# Designing a nanobody against an SRPBCC family protein

The target was an SRPBCC family protein from Actinomycetota.

Target sequence: MGRVHVRAHGAVPPERFVAALTDFGAGREEIWGNSDPRHLAVHDRGETWAEVTEGSAAGGVWQRLRYDWSVPDEVTLEVLDSNAFGAGSRWTYRVESDGAGGCHVDLTIERVPTTTRGRVLDTLLGLGGGAWFARDLRRSLRRLESASRTPA

Starting nanobody, numbered sequentially along the chain: QVQLVETGGGSVQAGDSLTLSCAASERTKGINAMGWYRQVPGKEREPVAALAVNGGDTNYADSVEGRFTISRDNAKNTMYLRMSSLKPEDTAVYYCAAVAGIYRANFFIYWGQGTQVTVSS

The predicted pose of the binder on its target:
């Protein structure tokens, strides 16, 4: 079981981050860089939860996820099914105000690999203390900052 | 698409040093982590060393820590594994691996074809 914890700062309020992460509509891929609209399916949703499958082109990873944002300033993604990871695998975003209109995002990633693909990914993605997850998160925050600006 | 080519394998004596190279055939844009795995016949591939492409953070298997060094030349798109104080139990086929794609569900693993390292007593 692999576990990674990373932290990043963004110049957007916590509620904007949560709204963007839980928006499965057109344009999601402009914020969340490797979201592929051809491999995103929303199966069901409520006001503070959604069940989706996210994946990649042939040969990549896919995961069926339960998103839950019923707890303020928190989003959890629980893996229900995947070609890489099994039960107990989850992504937890905790978002808190920085006191100046921005946010600090804590991301914890727990992976329970159930296939050879999953075991290799768990090893490589966990190395370096999760630095590439942090860089990816920072890139998404910068994209969200840009999308949130309005002309004067 | 990324292609990875390993070079530098060979036969050496216990205590010798050897350096493996892994060259990417195309731009490595989108590669986030790279590493070395090794495989002994009859066993699964096991991790040896890994490197985050940006930031330079590294990690090693316990069995090689202190003896092996992973590094990367960003200008040449080449990753290296310098192996010193080699032991017969380091004998294996060594594979370069790279993870590209990103975020929650969109990961790809690219593998090299492998290079043999043989360490004699």
């Amino acid at each position: 079981m692999g576990r990674v914890h990373v932290r990043a700062h963004g110049a957007v309020p916590p509620e904007r981050f949560v709204a963007a992460l839980t928006d499965f509509g057109a344009g999601r891929e402009e914020i969340w860089g490797n979201s592929d609209p051809r491999h995103l399916a929303v199966h069901d949703r409520g006001e503070t939860w959604a069940e989706v499958t996210e994946g990649s082109a042939a040969g990549g990873v896919w995961q069926r996820l339960r998103y839950d944002w019923s707890v303020p300033d928190e989003v959890t993604l629980e893996v229900l099914d995947s070609n890489a990871f099994g039960a107990g695998s989850r992504w937890t975003y905790r978002v808190e105000s920085d006191g100046a209109g921005g946010c600090h995002v804590d991301l914890t990633i727990e992976r329970v690999p159930t296939t050879t693909r999953g075991r290799v990914l768990d090893t490589l993605l966990g190395l370096g203390g999760g630095a590439w997850f942090a860089r990816d998160l920072r890139r998404s925050l910068r994209r969200l900052e840009s999308a949130s600006r309005t002309p004067a | 698409q990324v292609q990875l080519v390993e070079t530098g394998g060979g036969s050496v004596q216990a205590g010798d040093s050897l350096t493996l190279s892994c060259a990417a055939s195309e731009r490595t844009k989108g590669i986030n982590a790279m590493g070395w795995y090794r495989q002994v016949p009859g066993k699964e591939r096991e991790p040896v060393a890994a490197l985050a492409v940006n930031g330079g953070d590294t990690n090693y298997a316990d069995s090689v820590e202190g003896r092996f060094t992973i590094s990367r030349d960003n200008a040449k798109n080449t990753m290296y594994l310098r192996m010193s104080s080699l032991k017969p139990e380091d004998t294996a086929v060594y594979y370069c691996a790279a993870v590209a794609g990103i975020y929650r569900a969109n990961f790809f693993i690219y593998w090299g074809q492998g290079t043999q390292v043989t360490v004699s007593s």

All structures and outcomes here came from computational predictions scored at the binding interface, not from measurements.

## CDR3 at the target's strands

The first design combined Y103F and R104I in the binder's CDR3, and it scored above the starting nanobody. Binder Arg104 had formed a salt bridge with target Glu54 and a hydrogen bond to Tyr67, but also sat near the like-charged Arg28. Isoleucine gave up those interactions and kept the hydrophobic contacts with target Leu77 and Trp91. Phe103 stayed against target Trp32 and exchanged Asn34 for Leu21. This pocket may suit nonpolar side chains, and both mutations were kept.

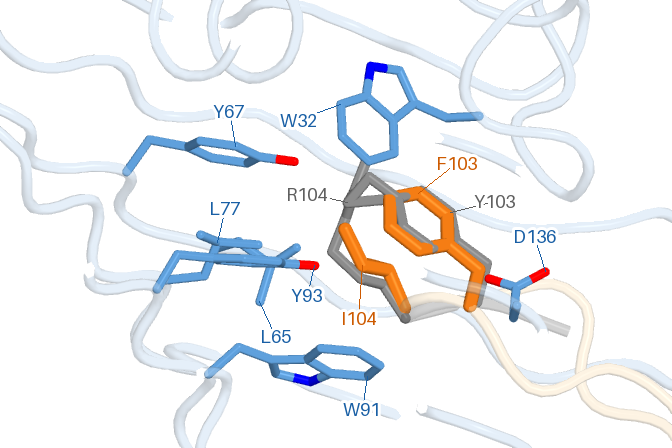
Y103F and R104I near target Trp32, Leu77 and Trp91, with old side chains gray, new ones orange and target residues blue. The close-ups each come from a single predicted structure, whose polar contacts are dashed; the text follows the consensus of the predictions, so the two can differ.

Adding I102G, A105T and I109L was predicted to improve binding. Binder Thr105 reached target Gln63 as well as Glu54, a fitting polar neighborhood. Glycine shed most of Ile102's packing against target Trp132, Phe133 and Asp136, while Leu109 kept target Arg117 and Val120 but lost Leu121. No single mutation could take the credit, and the trio became the best design so far.

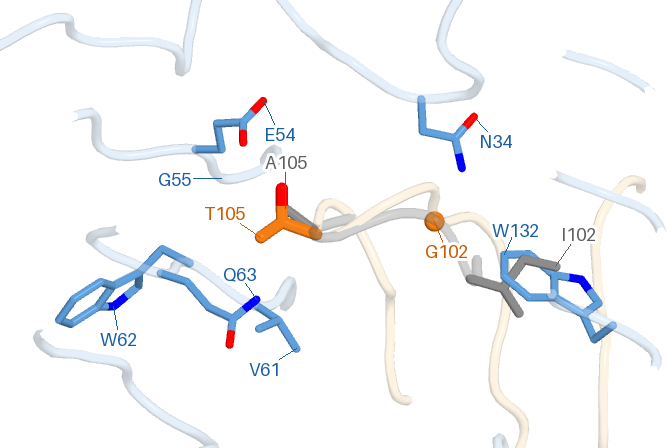
A105T and I102G near target Asn34, Glu54, Gln63 and Trp132.

## CDR1 and CDR2 beside the helix

With G35N in CDR1 and L51F in CDR2, the design scored far below the best design so far. Binder Asn35 pressed against target Leu124, which glycine had only grazed, and position 51 still hardly reached target Leu127. Binder Val99 and Trp111 lost contacts with the same helix, so the added bulk may have disturbed its seating.

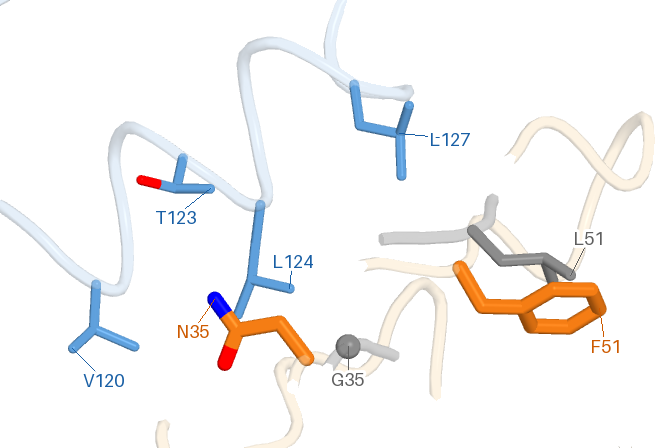
G35N and L51F beside target Val120, Leu124 and Leu127.

## Along the CDR3 loop

V99I with the reversion F103Y was predicted to diminish binding. Binder Ile99 met the same target leucines as valine: Leu121, Leu124 and Leu125. Tyr103 left target Leu21 and hydrogen-bonded to Arg28 and Glu54. Extra hydrogen bonds did not ensure a better design, perhaps because burying polar groups carries a cost.

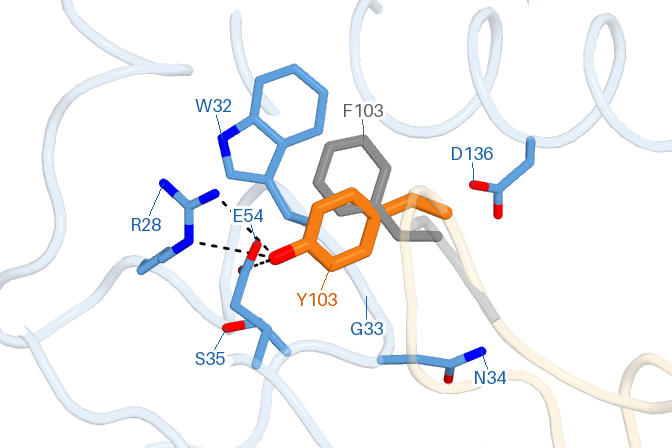
F103Y near target Arg28, Trp32 and Glu54.

The combination V99W, G102N and T105N scored far lower, and the complex could not be modelled reliably. Tryptophan may have been too large for binder Val99's place against the target's leucines, but there were no trustworthy contacts to check.

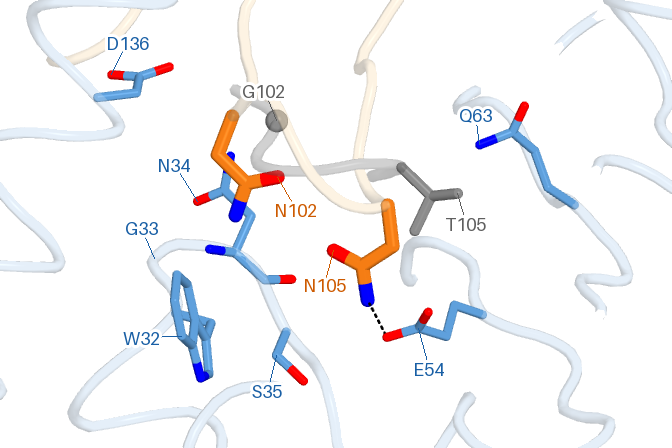
T105N and G102N near target Asn34, Glu54, Gln63 and Asp136.

Pairing G102N with L109W was predicted to impair binding severely. Again the binder's placement was uncertain. Its Leu109 had rested on target Arg117 and Val120, where an indole ring might not fit.

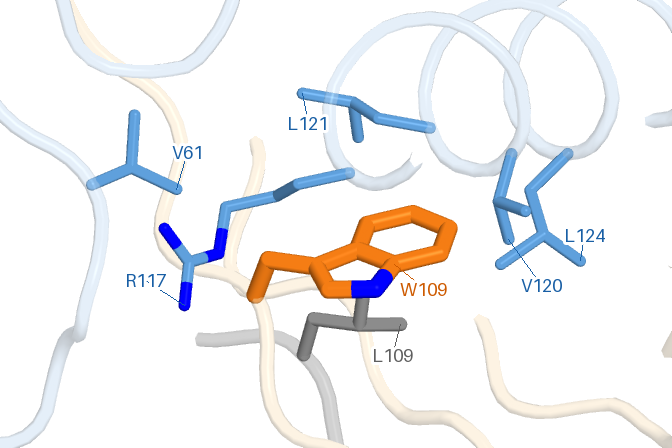
L109W near target Arg117, Val120 and Leu121.

G35R and I104T also fell far below the best design so far. No dependable binding arrangement emerged. Arginine put a long, charged chain where binder Gly35 had skimmed target Leu124, and threonine shortened the hydrophobic group that had met target Leu77 and Trp91. Either could have been responsible.

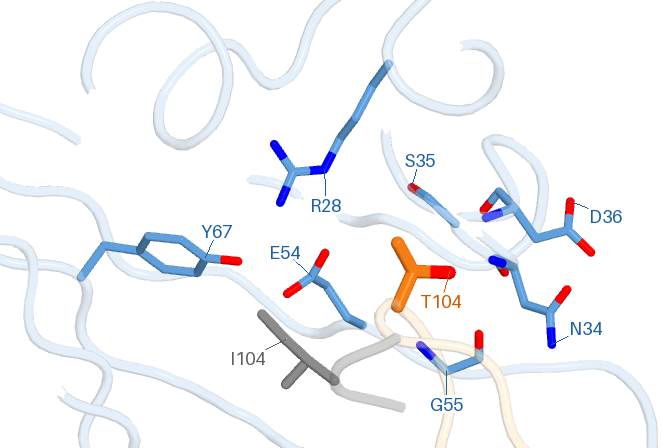
I104T, laid onto the earlier design's pose, near target Arg28, Glu54 and Tyr67.

Together, G102M, I104K and N106K were predicted to diminish binding. Binder Lys104 found no consistent partner in place of target Leu77 and Trp91. Lys106 lay against target Glu54 and Gly55, without asparagine's hydrogen bonds to the backbone of Asn34 and Ser56, and Met102 merely brushed target Gly33. The loop seemed to have lost both hydrophobic and polar anchors.

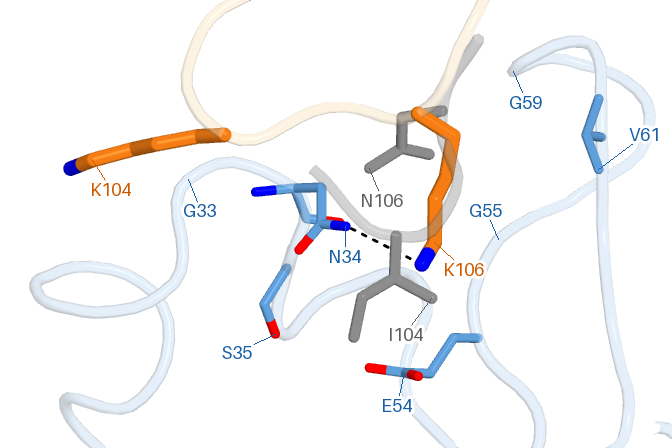
I104K and N106K near target Asn34, Glu54 and Gly55, with the old binder laid onto the new pose.

## The loop around Gly59 and the leucine-rich helix

A design with V99A and F108W scored about level with the best design so far. Binder Ala99 retained only Leu124 of the three target leucines, and Trp108 covered target Ser56 and Gly60 just as phenylalanine had. The larger ring found nothing new, and neither mutation was kept.

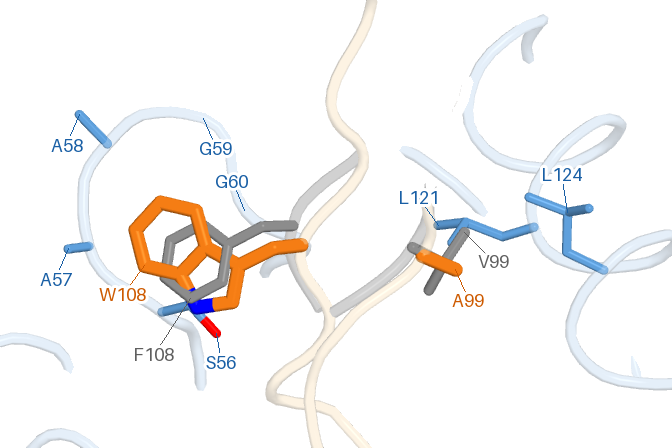
F108W and V99A near target Ser56, Gly60, Leu121 and Leu124.

D57K in CDR2, together with F108G, was predicted to boost binding. Binder position 57 moved from target Gly128 to Leu127, against which lysine could lay its aliphatic stem. Gly108 gave up the ring's contacts and only skimmed target Ala58 and Gly59, suggesting that the ring was dispensable. This pair became the best design so far.

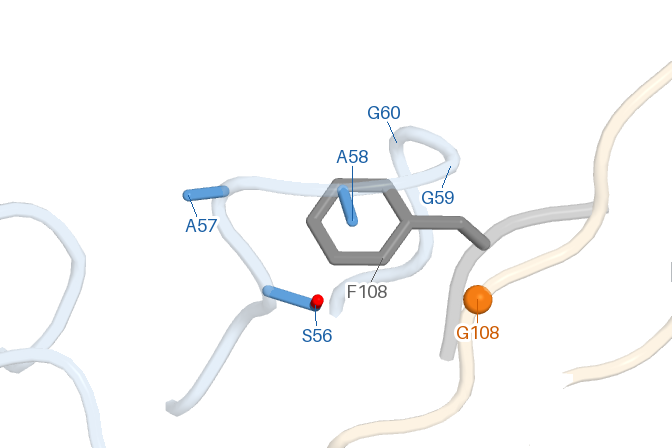
F108G beside the target stretch from Ser56 to Gly60.

Next came A33Q, V99I and F107Y, which scored far below it. Binder Gln33 placed a polar amide at target Leu124, where alanine had sat, and Ile99 lost target Trp132. Tyr107 added target Val61, Leu121 and Trp132 to phenylalanine's contact with Leu125. The contacts did not clearly explain so large a drop.

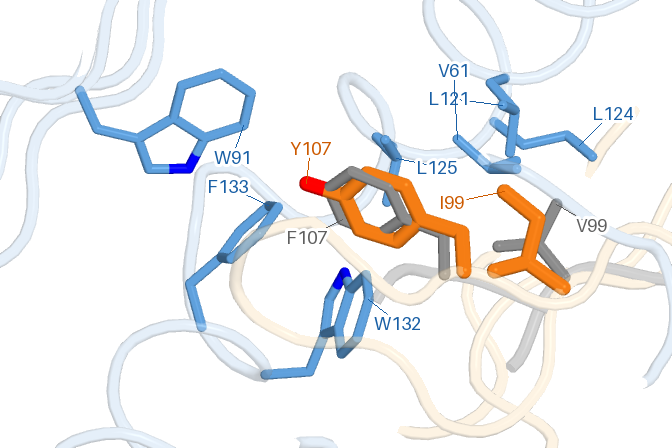
F107Y and V99I near target Val61, Leu121, Leu125 and Trp132.

A33F with Y110W was predicted to impair binding. Binder Phe33 spread beyond target Leu124 to Leu125, Leu127, Gly128 and Trp132, but Val99 lost target Leu125, and Trp110 loosened tyrosine's contact with target Ala58. The new ring at 33 may have crowded the helix.

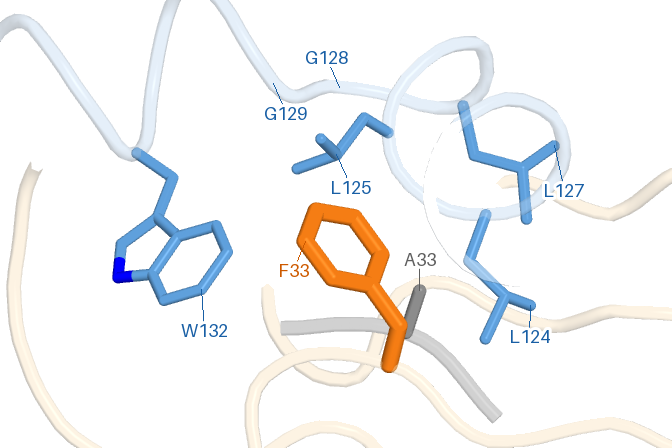
A33F against target Leu124, Leu125, Leu127 and Trp132.

## The pocket around Trp32

Combining L51D and F103L left the score essentially unchanged. Binder position 51 remained marginal to target Leu127. Leu103 kept target Trp32, traded Leu21 for Asp136 and Leu137, and formed backbone hydrogen bonds to Trp91 and Tyr93. Meanwhile binder Ile104 left target Leu77 and Trp91 for Trp32, so gains and losses may have cancelled.

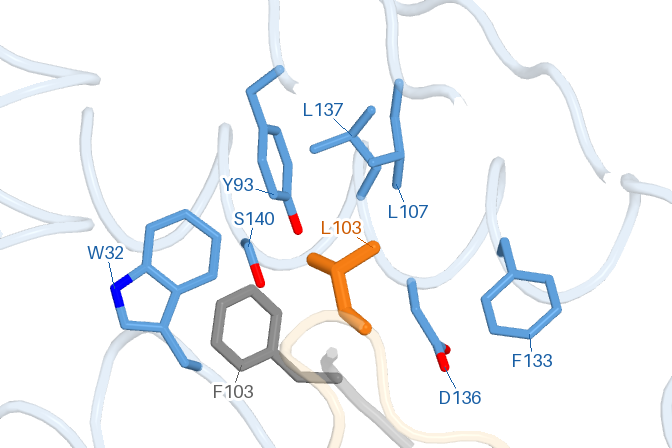
F103L near target Trp32, Tyr93, Asp136 and Leu137.

M34S, F103L and Y110F likewise made little predicted difference. This time binder Leu103 touched only target Trp32. Ser34, like methionine, scarcely met target Leu124, and Phe110 added target Gly59 to Ala58. Leucine seemed tolerable at 103, but neither design containing it was carried forward.

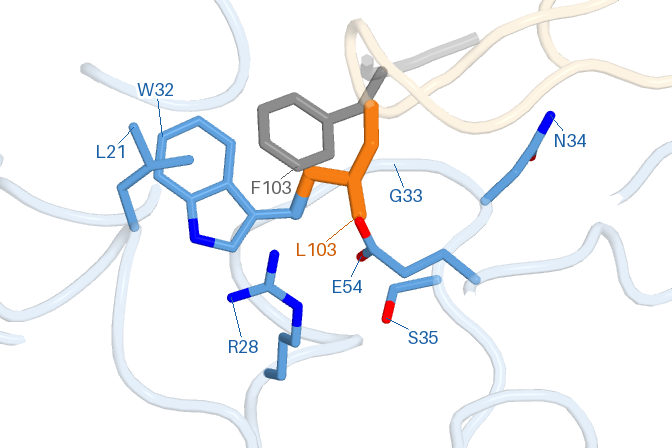
F103L near target Leu21, Arg28 and Trp32.

## Between Asn34 and the helices

The design carrying A50T and G102N scored on a par with the best design so far. Binder Thr50 settled on target Leu124, and Asn102 hydrogen-bonded to target Arg135 and leaned on Asp136, though Ile104 lost target Leu77. Asparagine could therefore fit at 102, at least in this background.

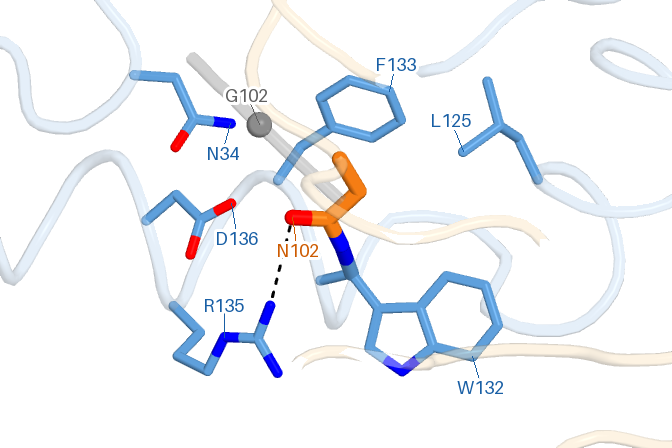
G102N near target Asn34, Arg135 and Asp136.

Predicted binding also held steady with G101V and N106H. Binder Val101 reached target Leu125, Trp132 and Phe133, where glycine had made little contact. His106 preserved the hydrogen bond to target Asn34's backbone and added one to Gly55's. The richer contacts brought no evident gain, and the pair was set aside.

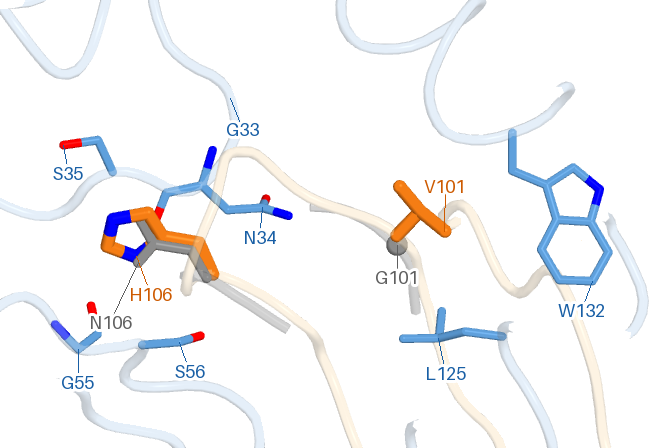
N106H and G101V near target Asn34, Gly55, Leu125 and Trp132.

A100L and L109Q were predicted to diminish binding. Binder Ala100 had brushed target Trp132, whereas leucine made no lasting contact. Gln109 hydrogen-bonded to the backbone of target Arg117 but lost Leu121, probably a poor trade on this largely hydrophobic surface.

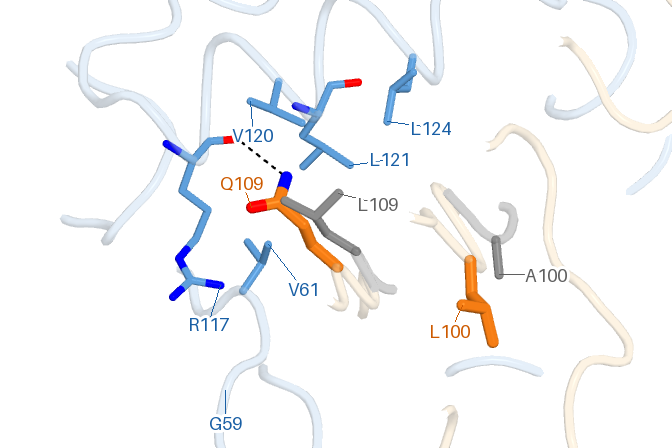
L109Q and A100L near target Arg117, Val120 and Leu121.

With G102P and F107Y, the design scored above the best design so far. Binder Pro102 nestled against target Gly33, Asn34 and Asp136, with a backbone hydrogen bond to Asn34. Tyr107 went beyond target Leu125 to Phe85, Trp91, Arg111, Leu121 and Phe133. Since F107Y had also appeared in a much poorer design, its value probably depended on context, and proline may have shaped the loop to seat it. Both mutations were kept.

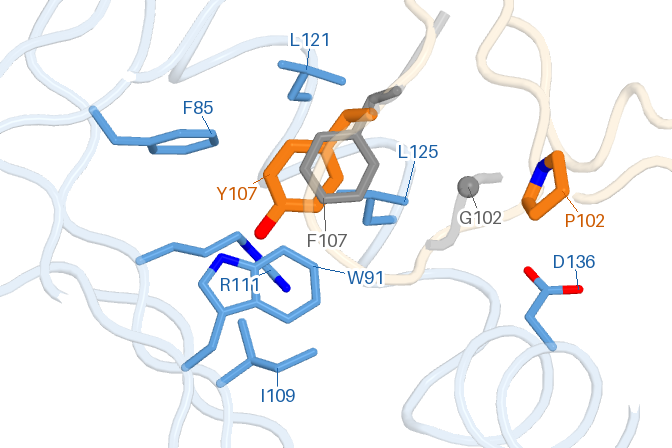
F107Y and G102P near target Phe85, Trp91, Arg111, Leu125 and Asp136.

## The complex as a whole

That design was the best overall, scoring far above the start with a confidently predicted interface. It carried D57K, I102P, Y103F, R104I, A105T, F107Y, F108G and I109L.

Final sequence: QVQLVETGGGSVQAGDSLTLSCAASERTKGINAMGWYRQVPGKEREPVAALAVNGGKTNYADSVEGRFTISRDNAKNTMYLRMSSLKPEDTAVYYCAAVAGPFITNYGLYWGQGTQVTVSS

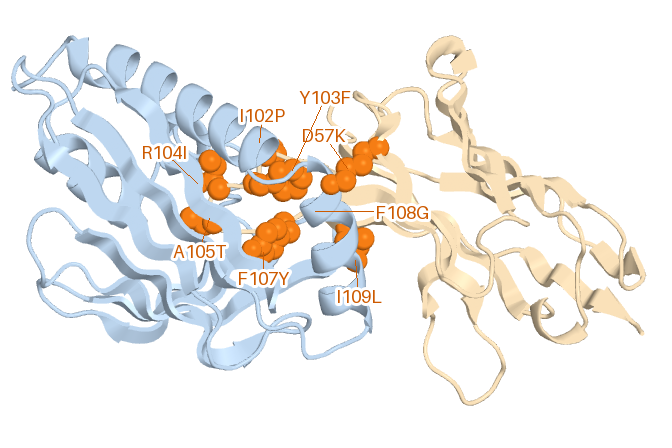
The final complex, with the target pale blue, the binder pale orange and side chains that differ from the start as orange spheres.

## What this target wants

The predictions favored an interface carried by CDR3, with hydrophobic binder residues at 103 and 104 and an aromatic at 107. In the final model these met the target's aromatic lining, including Trp32, Phe85, Trp91, Trp132 and Phe133. Proline suited binder position 102 alongside Tyr107, while polar Thr105 and Asn106 supplied hydrogen bonds to target Asn34, Glu54 and Gln63.

Along the target helix from Arg117 to Leu127, the predictions favored modest nonpolar binder residues, namely Ala33, Val99 and Leu109, supported by framework Tyr37 and Trp111. Binder Lys57 rested on target Leu127, Glu44 formed a salt bridge with target Arg119, and position 108 needed no side chain.

They disfavored designs that enlarged binder positions 33, 35 or 99, put charged or polar groups at 104, or used tryptophan or glutamine at 109. Because every mutation came with others, these were patterns across combinations, and more contacts alone did not guarantee better predicted binding.